Side-chain replacements in a minibinder for a DNA alkylation repair enzyme

The binder covers a mostly helical surface of its target, a DNA alkylation repair enzyme, where aromatic and aliphatic side chains lie among charged ones. It is a helical minibinder of 88 residues. Every structure and outcome described here is a prediction, and none rests on a binding measurement.

The target sequence is: MEPEAEIIRAQLFALRDEAYRIFHSALMPTVPPETVIGVRVPALRRLAKQLAGTAQAEVFLQALPHGYYEENNLHAFLIELIRDYDRALAETEAFLPYINNWATCDCFCPKAFAKHKKELLVPIRRWLDSGDAYTVRYGMEMLMRYYLDDAFRPEYLEWVADVRSTEYYINMMRAWYFATALAKQPDAALPWLTEERLDLWTHNKAIQKAVESRRIPPGMKQLLRGLRSRS

The starting binder is: MLTEKEFQELFFKYLEQGDMEALTELFNQAEEQGFNVDDLLDKFFYKLVQDPERLKKVPDEALDEIGRKVFMTPDTEEGAKILKKYVS

Each trial makes one or more replacements in the incumbent, the best binder so far, and they carry forward only if the variant ranks higher.

The first trial, Phe71Trp, ranks lower than the start. In the binder's fifth helix, Phe71 nestles among target His24, Leu27, Val41, Trp102, Ala103 and Cys107. Tryptophan loses touch with Leu27, Val41 and Cys107, which suggests that its larger ring fits this pocket less well.

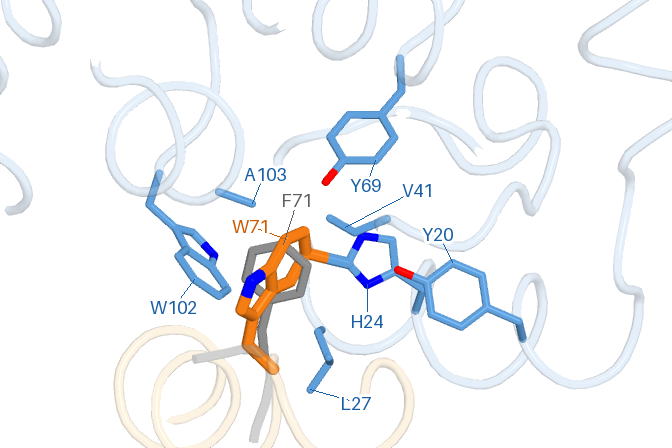
Phe71Trp, with the old side chain gray, the new one orange and target residues blue, including His24, Leu27, Val41 and Trp102. Dashes in these pictures mark polar contacts in a single prediction; some don't hold up in repeat predictions, and the text doesn't count them.

Met20His ranks far lower. Met20, in the binder's second helix, only grazes target Lys205 and Gln208, yet with histidine the binder cannot be placed reliably on the enzyme. Such slight contact does not explain so large a drop.

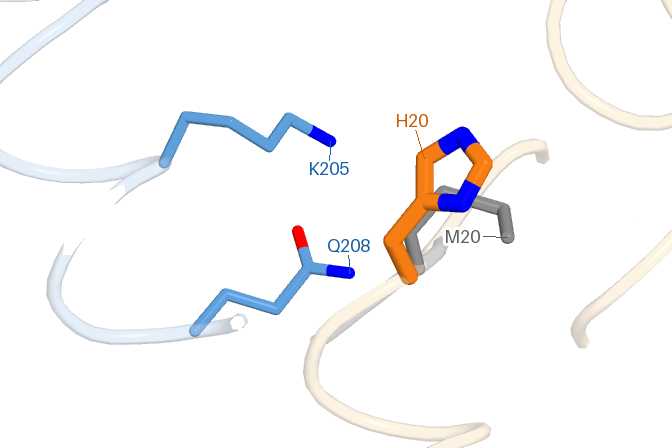
Met20His near target Lys205 and Gln208, with the variant overlaid on the earlier design's pose.

Thr24Val/Asp64Glu/Arg68His also ranks far lower. In the incumbent, Thr24 hydrogen-bonds to target Glu212, Asp64 hydrogen-bonds to target Tyr169, and Arg68 forms a salt bridge with target Asp106. Disturbing these polar links together may be too much, but the variant's position is uncertain and no single replacement can be blamed.

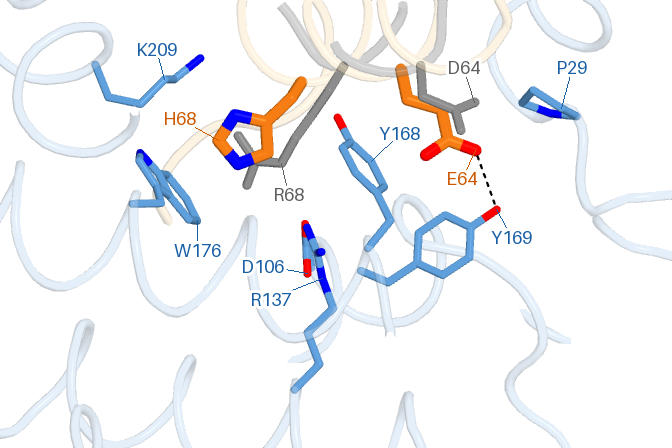
Asp64Glu and Arg68His among target residues including Pro29, Asp106, Tyr169 and Trp176.

Phe45Ile ranks far higher and becomes the incumbent. Both side chains reach from the binder's third helix to target Phe23 and Leu27, so the differences lie nearby. Binder Val49 now meets target Phe23, binder Asp60 meets target Pro29, and binder Leu63 takes over from Val70 against target Leu27. The smaller, branched side chain may let its neighbours settle differently on this hydrophobic patch.

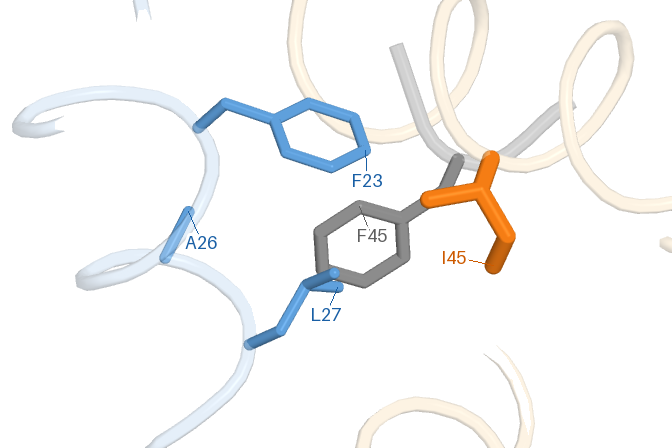
Phe45Ile beside target Phe23, Ala26 and Leu27.

With Glu61Pro, the design ranks far lower. Glu61 rests against target Tyr168 from early in the fifth helix, and the proline variant has no dependable docked arrangement. Proline lacks a backbone amide hydrogen and restricts the chain, so it may distort this part of the helix.

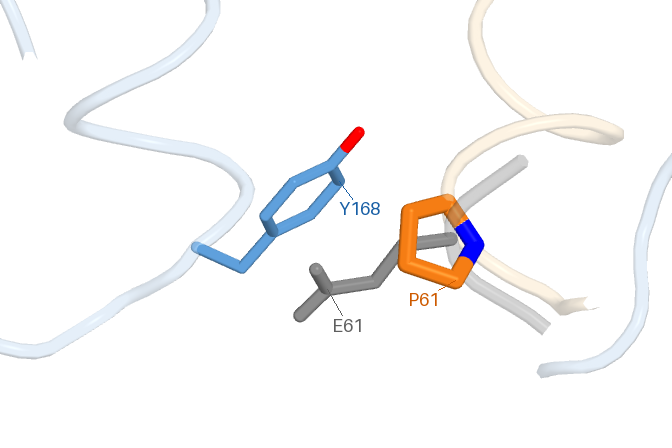
Glu61Pro next to target Tyr168.

Arg68His alone ranks about level, and arginine stays. Histidine still lies against target Trp102 and Trp176, and it offers target Asp106 a hydrogen bond in place of the salt bridge. It also removes a positive charge from beside target Arg137, which may offset the lost attraction.

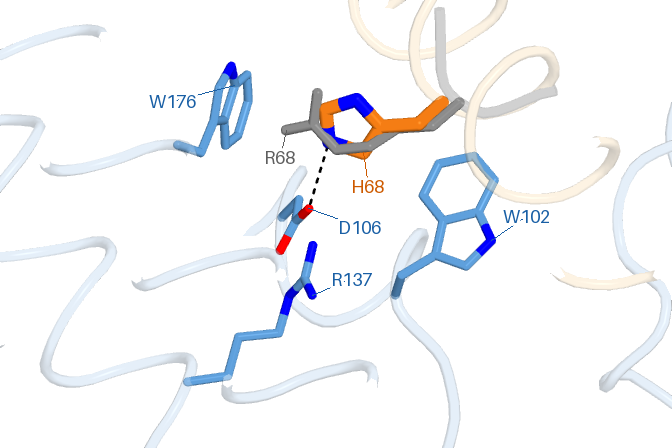
Arg68His with target Trp102, Asp106, Arg137 and Trp176.

Thr24Glu/Glu25Asp/Asp60Pro ranks far lower. Binder position 24 gives up hydrogen bonds to target Gln208 and Glu212, though it still touches the latter. Shortening binder Glu25 breaks its salt bridges to target Arg225 and Arg228, and binder position 60 loses contact with target Pro29. Any of these losses could contribute, and the trial does not separate them.

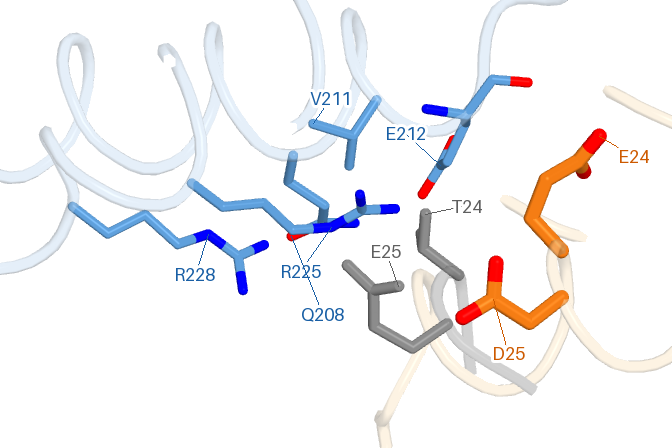
Thr24Glu and Glu25Asp with target Gln208, Val211, Glu212, Arg225 and Arg228.

Asp60Phe leaves the ranking about the same and is not kept. The aspartate in the fifth helix touches target Pro29, while the ring also reaches target Tyr168 and Tyr169. Elsewhere, binder Thr24 loses its hydrogen bond to target Gln208 and its contact with target Val211, so gains and losses may cancel.

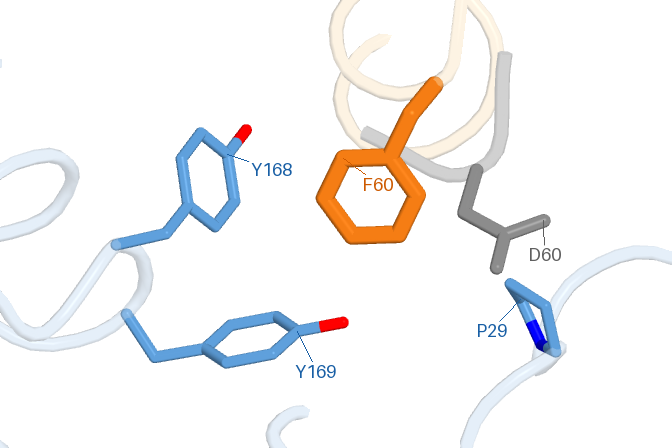
Asp60Phe beside target Pro29, Tyr168 and Tyr169.

Glu21Leu roughly ties with the incumbent, which stays. From the second helix, leucine keeps the contact with target Gln208 and adds target Arg228, while binder Lys69 loses a salt bridge to target Glu212. The position appears to accept either an acidic or a hydrophobic side chain.

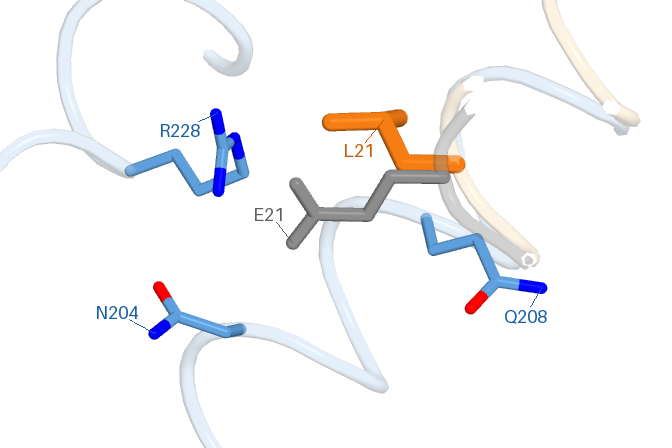
Glu21Leu with target Asn204, Gln208 and Arg228.

Pro74Ile ranks higher and is carried forward alongside Ile45. The proline, late in the fifth helix, makes no consistent contact with the enzyme, whereas isoleucine leans on target Tyr20. Binder Asp75, Ala80 and Lys84 also pick up contacts with target Val41, Pro42 and Arg40, respectively. Both the added hydrophobic surface and a less constrained backbone could help.

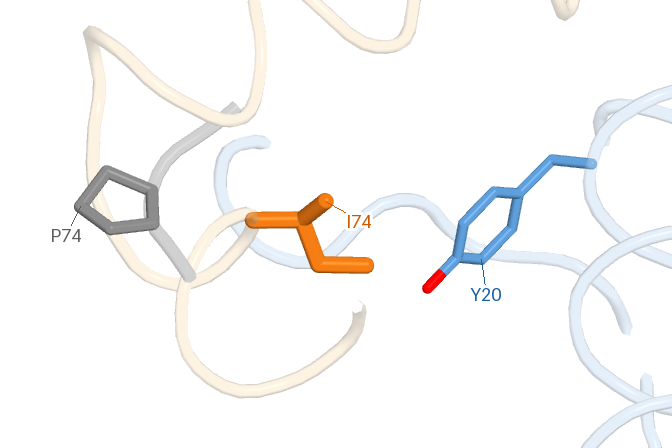
Pro74Ile beside target Tyr20, with the old binder overlaid on the new pose.

Gly67Phe ranks far lower. Gly67, midway along the fifth helix, just brushes target Leu27 and Trp102, and the variant yields no trustworthy model of the complex. A likely reading is that the helix passes too close to the enzyme here to leave room for a ring.

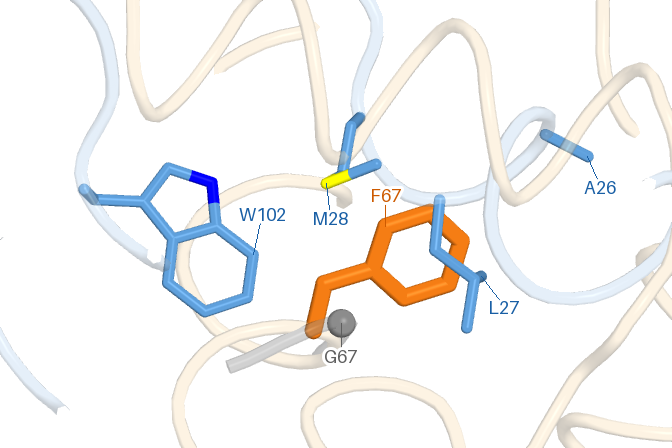
Gly67Phe near target Ala26, Leu27, Met28 and Trp102, with the variant overlaid on the earlier design's pose.

Ile45Phe/Asp64Glu/Val70Ile ranks higher, and all three enter the incumbent. The restored binder Phe45 touches target Ala26 as well as Phe23 and Leu27, and binder Ile70 extends from target Phe23 to Leu27. Binder Glu64 reaches target Trp102 and stays against Tyr169, giving up the hydrogen bond to that tyrosine and the contact with target Pro29. Fuller packing may explain the gain, but no one replacement can take the credit. Since isoleucine at 45 ranks far higher in the earlier setting, either the preference there depends on its neighbours or the other replacements outweigh the reversal.

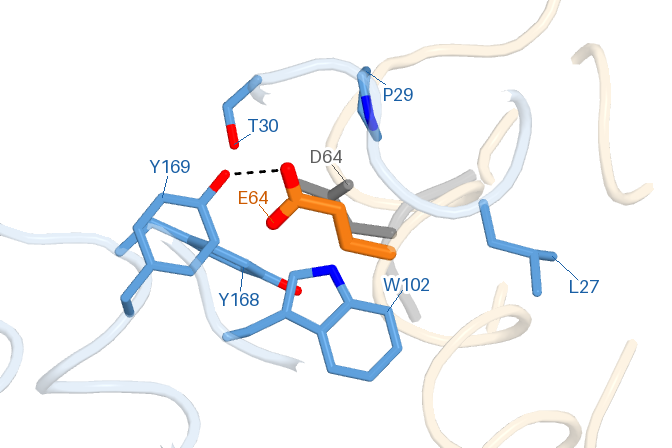
Asp64Glu among target residues including Pro29, Trp102, Tyr168 and Tyr169.

With Asp75Asn, the ranking is far lower. Asp75, at the end of the fifth helix, touches target Val41 and forms a salt bridge with target Arg45. Asparagine is similar in size but neutral, and it trades that bridge for hydrogen bonds to target Tyr20 and the Val41 backbone. The charge seems to matter more than these new bonds, although the binder's second helix also loses contacts.

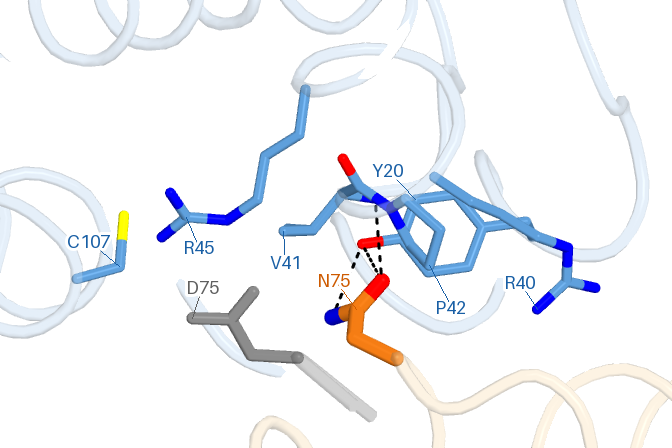
Asp75Asn among target residues including Tyr20, Arg40, Val41 and Arg45.

Asn28Met makes little difference to the ranking, so asparagine remains. It hydrogen-bonds from the second helix to the backbone of target Val211, while methionine lies against target Val211 and Arg225. That packing may compensate for the missing bond and for contacts shed by binder Thr24, Phe27 and Glu31.

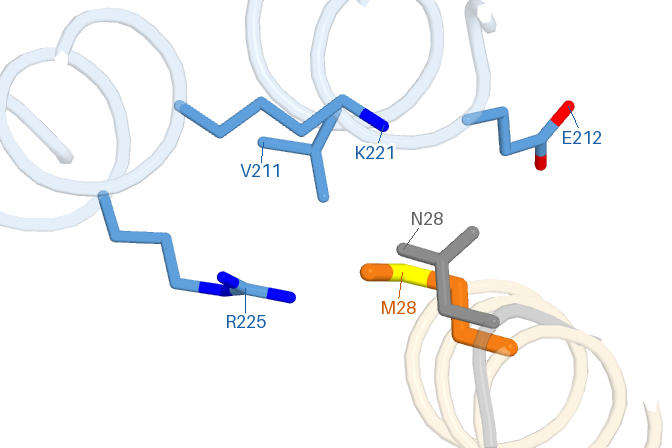
Asn28Met with target Val211, Glu212, Lys221 and Arg225.

Glu61Leu/Arg68His/Ile70Val ranks far lower. Binder Leu61 still touches target Tyr168 but loses the backbone hydrogen bond to it, and binder His68 again exchanges the salt bridge with target Asp106 for a hydrogen bond. Binder Val70 keeps isoleucine's partners, target Phe23 and Leu27. Arg68His alone is neutral in an earlier incumbent, so the cost may come from the other replacements or from the combination.

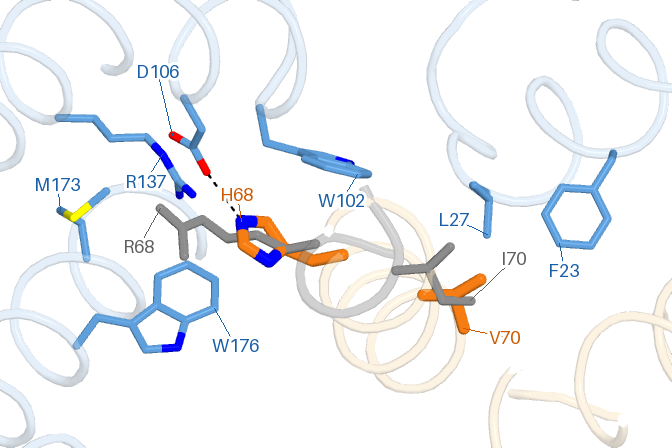
Arg68His and Ile70Val with target residues including Phe23, Leu27, Trp102 and Asp106.

Glu64Met ranks about level and is set aside. From the fifth helix, glutamate lies against target Trp102 and Tyr169, whereas methionine meets target Pro29, Trp102 and Tyr168. A long side chain apparently serves here with or without a charge.

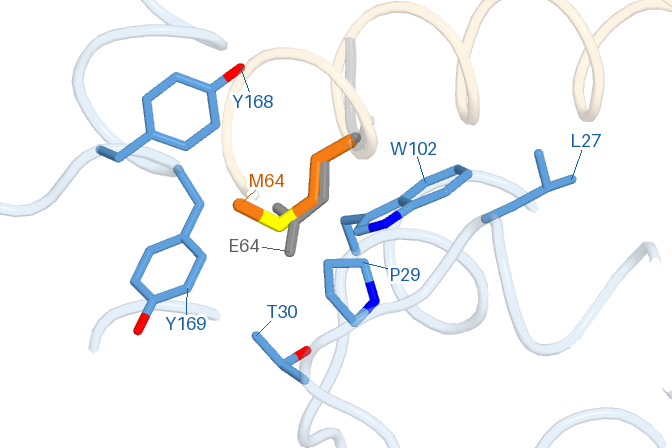
Glu64Met among target residues including Pro29, Trp102, Tyr168 and Tyr169.

The best design overall comes from the Ile45Phe/Asp64Glu/Val70Ile trial. It ranks far higher than the start and, with position 45 back to phenylalanine, differs from it by Asp64Glu/Val70Ile/Pro74Ile.

Its sequence is: MLTEKEFQELFFKYLEQGDMEALTELFNQAEEQGFNVDDLLDKFFYKLVQDPERLKKVPDEALEEIGRKIFMTIDTEEGAKILKKYVS

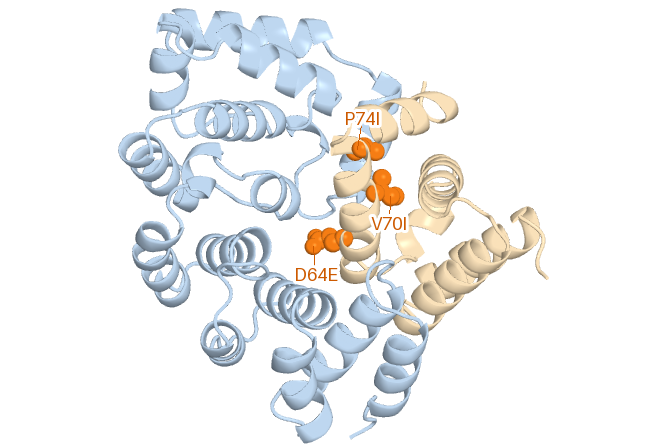
The whole final complex, with the target pale blue, the binder pale orange and the side chains that differ from the start as orange spheres.

For this target, the predictions favor a binder whose fifth helix supplies well-fitted hydrophobic side chains. That means phenylalanine over tryptophan at 71, in the pocket by target Trp102, and isoleucine at 74 against target Tyr20. Binder positions 45 and 70 cover target Phe23 and Leu27, and their nonpolar side chains are best judged together.

Around this core, the predictions favor a negative charge at binder position 75, facing target Arg45. The best design also keeps Thr24 bonded to target Gln208 and Glu212, Glu25 paired with target Arg225, and Glu65 paired with target Lys205 and Lys209, though none is tested alone. Binder positions 21, 28, 60, 64 and 68 each tolerate the single replacement tried. The choices to avoid are histidine at 20, proline at 61, a bulky ring in place of Gly67 and a neutral amide in place of Asp75.